# Substitutions in a minibinder against gamma-glutamylcyclotransferase

The target is gamma-glutamylcyclotransferase from Methylovulum.

Target sequence: MFMSEFLFVYGSLRADSGSPMAQMLAEVAVYQGHAVMSGRLYEVAGYPGAVESADPAETVHGELYRIVDPSVLLAILDQYEECSAEFAAPQEYIRKRLTVRLAGGSLLRAWCYVYQWEVEGLQRIVSGDYLGYR

Starting binder: MRRYYSPEFRGALRFVILIAVAPDLSYEEREERLERAIRYIKEQYPNNEELTRTLDRILEAFRSVIEEKER

Co-folded model of the target and the binder:
Amino acid sequence: MFMSEFLFVYGSLRADSGSPMAQMLAEVAVYQGHAVMSGRLYEVAGYPGAVESADPAETVHGELYRIVDPSVLLAILDQYEECSAEFAAPQEYIRKRLTVRLAGGSLLRAWCYVYQWEVEGLQRIVSGDYLGYR
Amino acid sequence: MRRYYSPEFRGALRFVILIAVAPDLSYEEREERLERAIRYIKEQYPNNEELTRTLDRILEAFRSVIEEKER
Repeated sequence: MFMSEFLFVYGSLRADSGSPMAQMLAEVAVYQGHAVMSGRLYEVAGYPGAVESADPAETVHGELYRIVDPSVLLAILDQYEECSAEFAAPQEYIRKRLTVRLAGGSLLRAWCYVYQWEVEGLQRIVSGDYLGYR
Repeated sequence: MRRYYSPEFRGALRFVILIAVAPDLSYEEREERLERAIRYIKEQYPNNEELTRTLDRILEAFRSVIEEKER
């Protein structure tokens, strides 16, 4: 069965960041709106890492895109995020599907680069919103 | 440990991604343009080993995806 694939972004790929990578994403995917995931956001080393959380008070803000050519784009983004098989385990990020919520309340399954390394000692971004933190 | 990316690195990545997912081009046309773009970028930044290795991995990843789609 063929289904639409979505990408949730919470760091430098966000539309409001003004970065070349955000500009690229807007050209190759279809912006769906602001969304949140259940998680905690951390400052890693000039870039953010999000981990999942079961606590309903904990959210990470981001943006949702529908991917036009998911096989090609995700394979390339995996190289950018160093998430493919040639990189040593455990990789800093893992690409996995998770549930995100749009502003209208819709729930969607989206790909996300989730942080895998230990977060103890990292500064938590309590707002869950990386663009306001920078 | 995530690599630090310069503005030049990010611009190069944007350029090659736009080619790789160009909806108006066949996969063969995309591959040809990717090869040329990557060669050009390597010539402009010959001392940037991180960029060179990443671009090589991107071309290989693209080829692998195309091969799987042709199966």

All structures and binding outcomes here are computational predictions, and none has been measured.

## 1. Position 4

Changing Y to N at binder position 4 leaves the prediction level with the baseline, the starting design. Neither side chain makes lasting target contact from this loop, which probably explains the tolerance. The baseline stays.

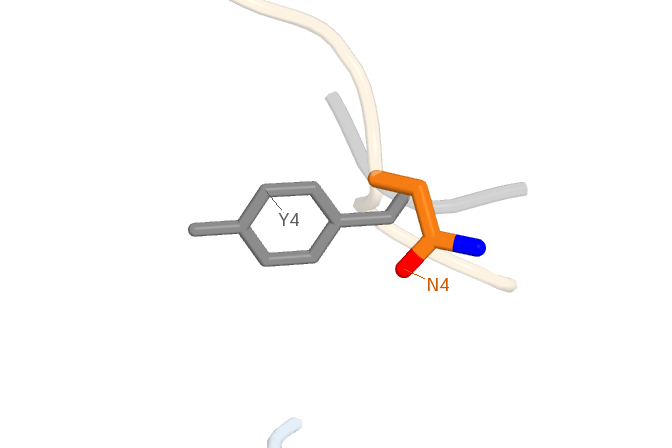
Y to N at position 4, with the old side chain gray and the new orange; target residues, blue in these close-ups, are too distant to appear. The close-ups each come from a single predicted structure, whose polar contacts are dashed; some don't hold up in repeat predictions, and the text doesn't count them.

## 2. Position 1

With M to K at position 1, the mutant ties and is not kept. Binder M1 makes a backbone hydrogen bond to target E92, while lysine only grazes target Y47 and E92. That bond appears dispensable.

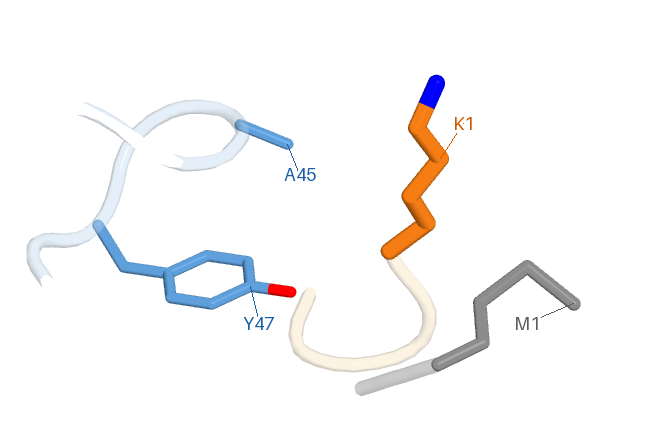
M to K at position 1, near target A45 and Y47.

## 3. Positions 20, 21 and 69

A to V at position 20, V to L at 21 and K to E at 69 come out far behind, with no reliable pose predicted. In the baseline's first helix, V21 rests against target V28, V72 and L73, and A20 skims target V72 and I76. Larger side chains may crowd this patch, but the three effects cannot be separated.

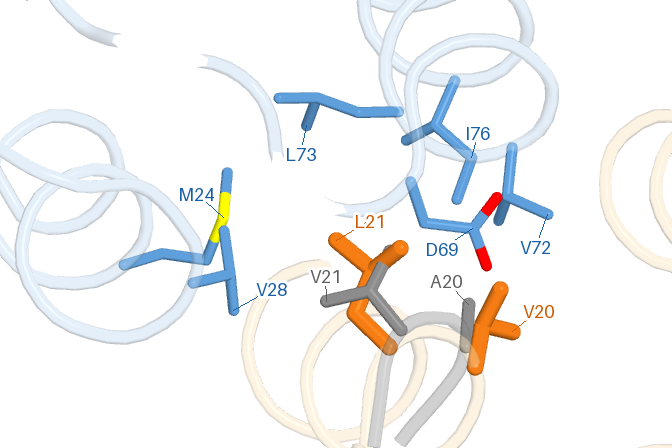
A to V at 20 and V to L at 21, with target V28, V72, L73 and I76.

## 4. Positions 5, 13, 14 and 17

This mutant combines Y to N at position 5, L to Y at 13, R to K at 14 and I to L at 17, and it comes out behind. Binder Y13 and L17 reach more target residues, and K14 preserves the salt bridge to target E27. However, N5 gives up tyrosine's packing and hydrogen bond with target Y80, a possible cost that the added contacts do not repay.

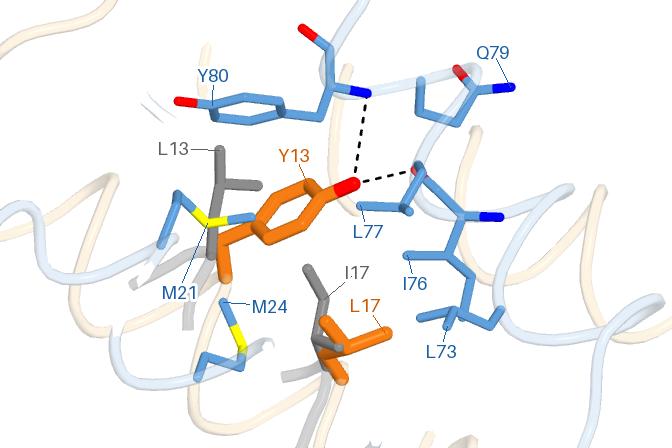
L to Y at 13 and I to L at 17, with target M21, M24, I76 and Y80.

## 5. Positions 2, 5, 30 and 62

R to V at position 2, Y to R at 5, R to M at 30 and F to Y at 62 also fall behind in the prediction. Binder R5 still holds target Y80 and adds a salt bridge to target E82, while binder Y62 stays on target V72. Removing the arginines at 2 and 30 breaks salt bridges to target E81 and D69, which may account for the decline.

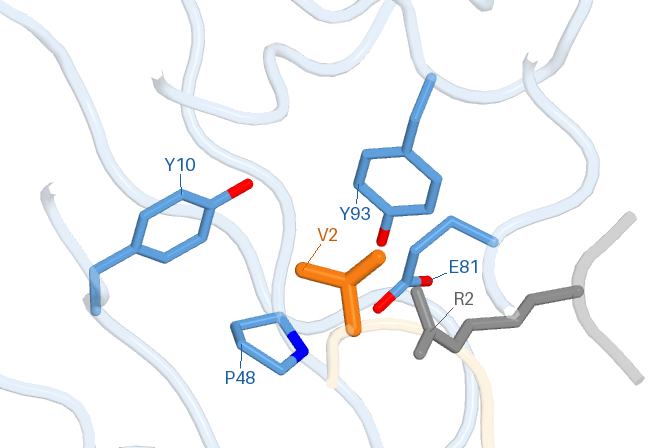
R to V at position 2, with target Y10, E81 and Y93.

## 6. Position 13

L to M at position 13 comes out ahead and becomes the baseline. Both side chains lie against target M21 and Y80, so flexible methionine may simply fit between them better. Nearby, binder F9 now meets target Y80, and binder Y5 gains a hydrogen bond to target E82.

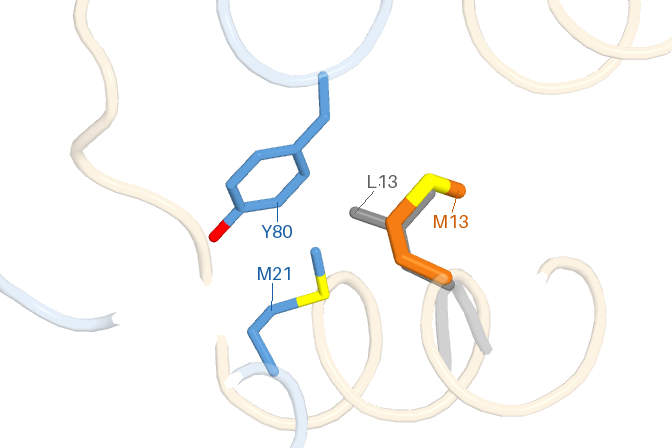
L to M at position 13, with target M21 and Y80.

## 7. Position 69

The prediction holds steady for K to R at position 69, and lysine stays. In the current baseline, this third-helix lysine forms a salt bridge with target D69 and a hydrogen bond with target S71. Arginine, also long and positive, reproduces both.

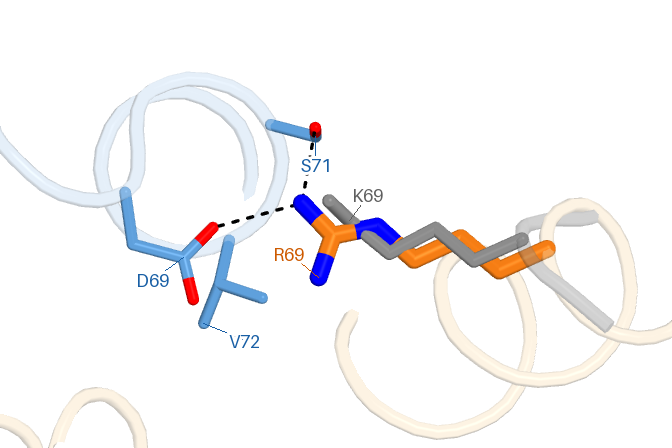
K to R at position 69, with target D69 and S71.

## 8. Position 1

M to Q at position 1 comes out even and is not adopted. Methionine now hardly meets the target, whereas glutamine packs against target V9, Y10 and E81 and forms several hydrogen bonds. These extra terminal contacts bring no predicted advantage.

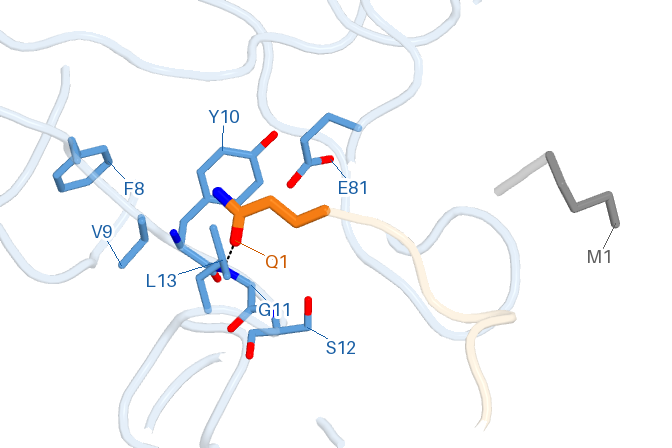
M to Q at position 1, with target V9, Y10, G11 and E81.

## 9. Positions 10, 17, 18 and 57

R to Y at position 10, I to R at 17, L to H at 18 and R to K at 57 put the mutant far behind, without a credible pose. Binder I17 normally covers target M24 and I76, a nonpolar surface likely to suit a charge poorly. The other substitutions also alter contacting residues, including binder R57 on target Q79, E86 and F87, so the cause is uncertain.

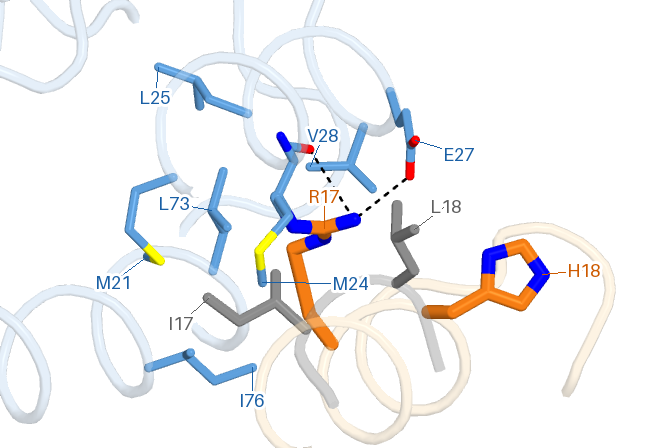
I to R at 17 and L to H at 18, with target M24, E27 and I76.

## 10. Position 10

R to H at position 10 finishes level, leaving the baseline in place. Arginine lies on target P20 and M21. Histidine keeps P20 and hydrogen-bonds to target Y80, but binder Y5 lets go of that tyrosine, so gains and losses may cancel.

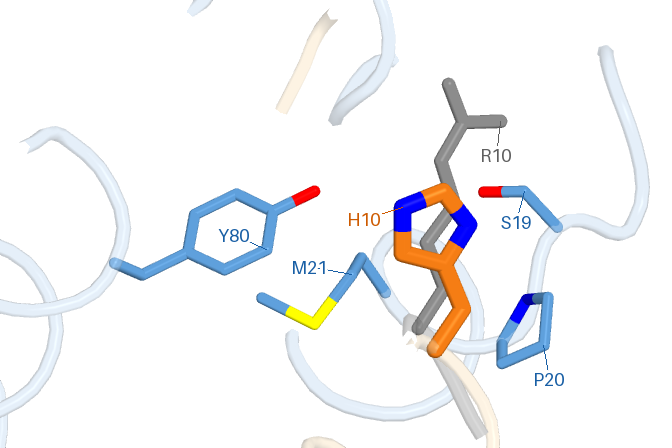
R to H at position 10, with target P20, M21 and Y80.

## 11. Positions 5, 14, 18 and 20

Together, Y to I at position 5, R to K at 14, L to Q at 18 and A to F at 20 come out far behind. No dependable pose emerges. Isoleucine cannot supply the side-chain hydrogen bonding of binder Y5, and phenylalanine may be too bulky beside target V72 and I76, though neither idea is tested alone.

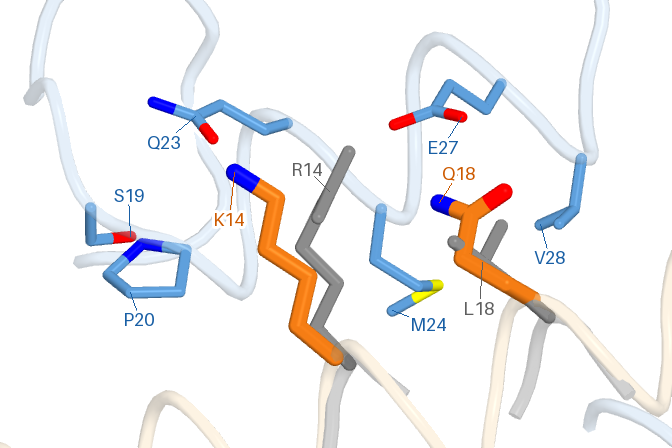
R to K at 14 and L to Q at 18, with target Q23, M24 and E27.

## 12. Positions 14, 17, 18 and 58

The mutant with R to D at position 14, I to L at 17, L to Y at 18 and I to F at 58 lands far behind, its placement unresolved. Aspartate puts a negative charge where arginine paired with target E27, so repulsion is plausible. The larger rings at 18 and 58 could also disturb packing against target E27 and I76.

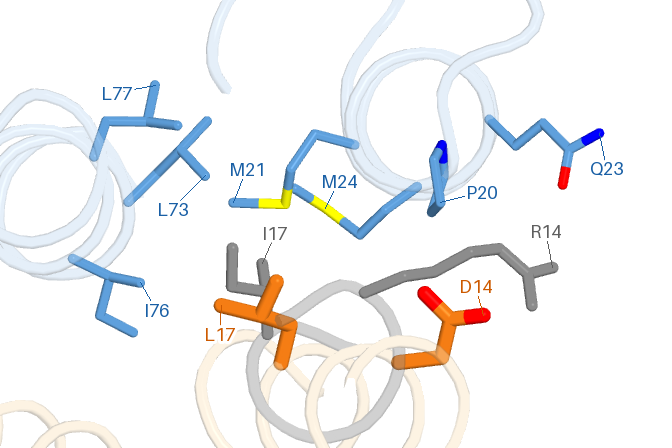
R to D at 14 and I to L at 17, with target Q23, M24 and I76.

## 13. Positions 5, 50 and 62

Y to F at position 5, E to D at 50 and F to L at 62 come out behind. Binder D50 withdraws from the like-charged target E82, and binder L62 still touches target V72. Lacking a hydroxyl, binder F5 loses the hydrogen bonds to target Y80 and E82 and moves to target G46 and Y47. This may be the cost, although binder K69 also loses its salt bridge.

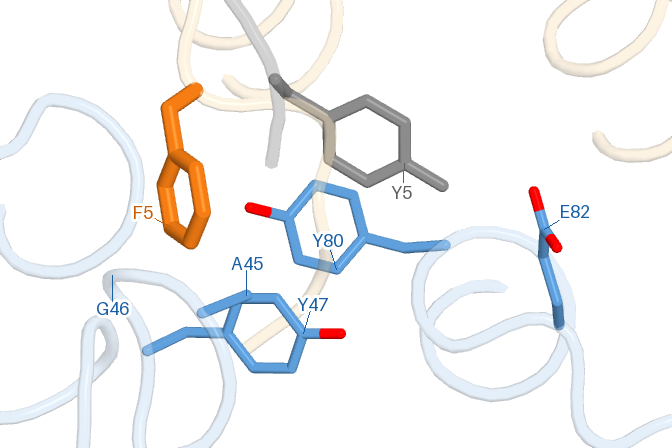
Y to F at position 5, with target G46, Y47, Y80 and E82.

## 14. Position 14

R to F at position 14 trails the baseline in the prediction. The ring retains packing on target Q23 and M24 but loses target P20 and the salt bridge to target E27. This single substitution suggests that hydrophobic bulk cannot replace arginine's reach and charge here.

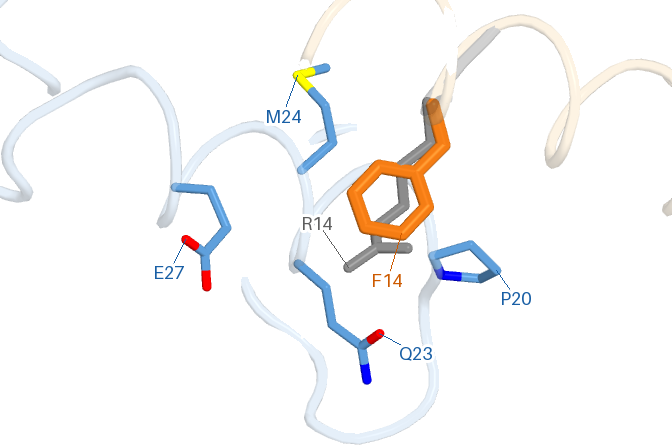
R to F at position 14, with target P20, Q23, M24 and E27.

## 15. Positions 11, 20 and 61

With G to E at position 11, A to V at 20 and A to N at 61, the mutant drops far behind and has no trustworthy pose. All three originals are small and only brush the target, at P20, V72/I76 and A75/Q79 respectively. Every mutant enlarging binder A20 has fared this way, suggesting limited room, though always alongside other substitutions.

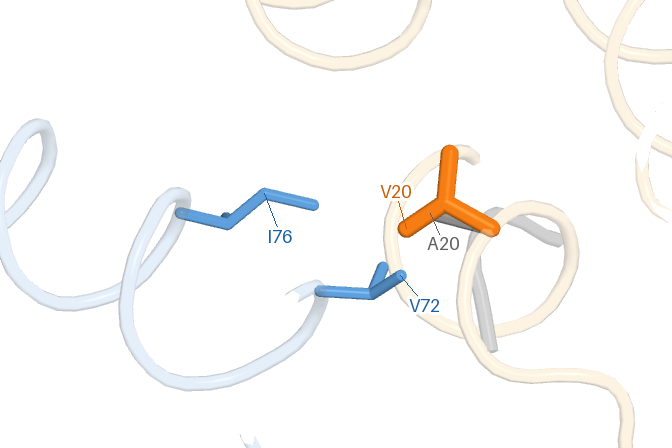
A to V at position 20, with target V72 and I76.

## 16. Positions 14, 17 and 65

R to Y at position 14, I to E at 17 and V to L at 65 likewise come out far behind, with no convincing pose. The mutant removes the charge facing target E27, puts a carboxylate by the nonpolar target M24 and I76, and enlarges the residue against target S71 and V72. Any of these could contribute.

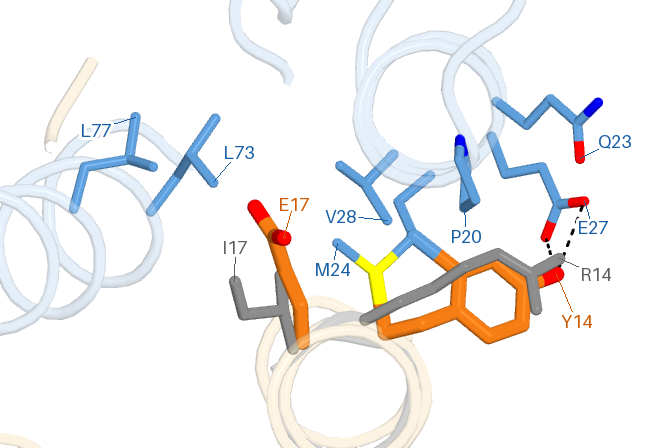
R to Y at 14 and I to E at 17, with target M24, E27 and L73.

## 17. Positions 1, 10 and 50

M to Q at position 1, R to Q at 10 and E to K at 50 come out ahead, and all three enter the baseline. Binder Q1 only skims target Y47 here, and binder Q10 keeps arginine's packing on target P20 and M21. In the third helix, K50 replaces a like-charge encounter with target E82 with a salt bridge. That reversal is a plausible source of the gain, but it is not isolated.

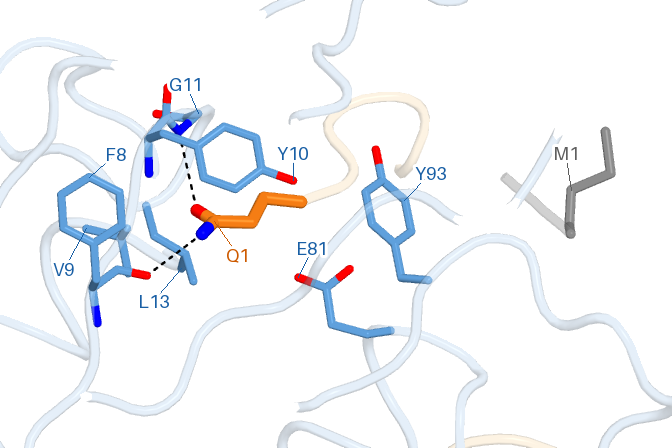
M to Q at position 1, with target V9, Y10, E81 and Y93.

## 18. Positions 3, 11, 31 and 58

R to G at position 3, G to E at 11, E to D at 31 and I to A at 58 move ahead in the prediction and form the next baseline. Binder E11 now packs against target P20, while position 31 stays out of contact. Binder G3 gives up packing on target Y47, and binder A58 keeps target I76 but loses Q79. The contacts do not clearly explain the improvement.

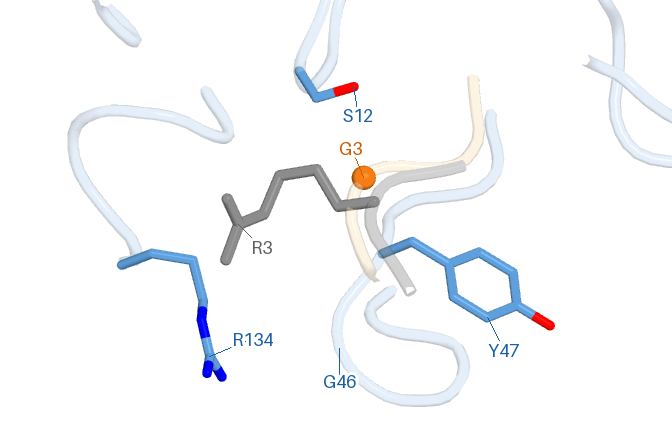
R to G at position 3, with target S12, G46 and Y47.

## 19. Positions 2, 11 and 54

R to W at position 2, E to I at 11 and T to F at 54 come out far behind, so the baseline stands. Binder W2 packs on target Y80 and E81, binder F54 on target Q79 and Y80, and binder I11 stays on target P20. However, arginine's salt bridges to target E82 and E92 vanish, as does the one from binder K50. Aromatic packing seems a poor exchange for charge pairing on this acidic surface.

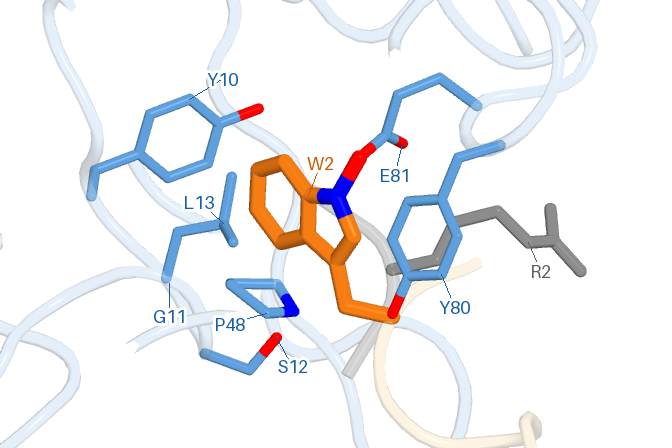
R to W at position 2, with target S12, Y80 and E81.

## What the predictions favor

The best design is mutant 18, which comes out far ahead of the start in the prediction. It carries the substitutions of mutants 6, 17 and 18.

Final binder: QRGYYSPEFQEAMRFVILIAVAPDLSYEERDERLERAIRYIKEQYPNNEKLTRTLDRALEAFRSVIEEKER

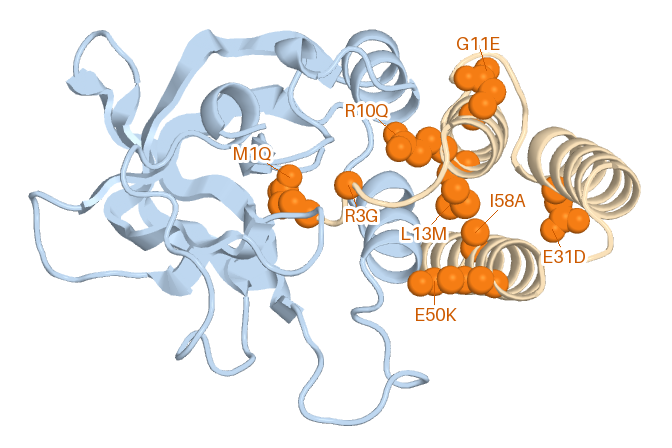
The final complex, with the target pale blue, the binder pale orange and side chains that differ from the start as orange spheres.

The predictions favor a nonpolar center on the binder's first helix: methionine at 13 against target Y80, isoleucine at 17 on target M24 and I76, and valine at 21 on target V28, V72 and L73. Tyrosine at binder position 5 adds packing and hydrogen bonds around target Y80 and E82. Small residues at binder positions 20, 58, 61 and 65 suit the target helix running from S71 to Q79.

Around this center, positive side chains meet the target's acids. Binder R2 pairs with target E82 and E92, binder R14 with target E27, binder K50 with target E82, binder R57 with target E86, and binder R30 and K69 with target D69. Binder positions 1, 4 and 10 tolerate the single substitutions tried.

The predictions argue against trading salt-bridging arginines for hydrophobic residues, placing a charge at 17, enlarging 20 or replacing Y5. Of these warnings, only the one for position 14 rests on a single substitution, and the others are inferred from combined mutants.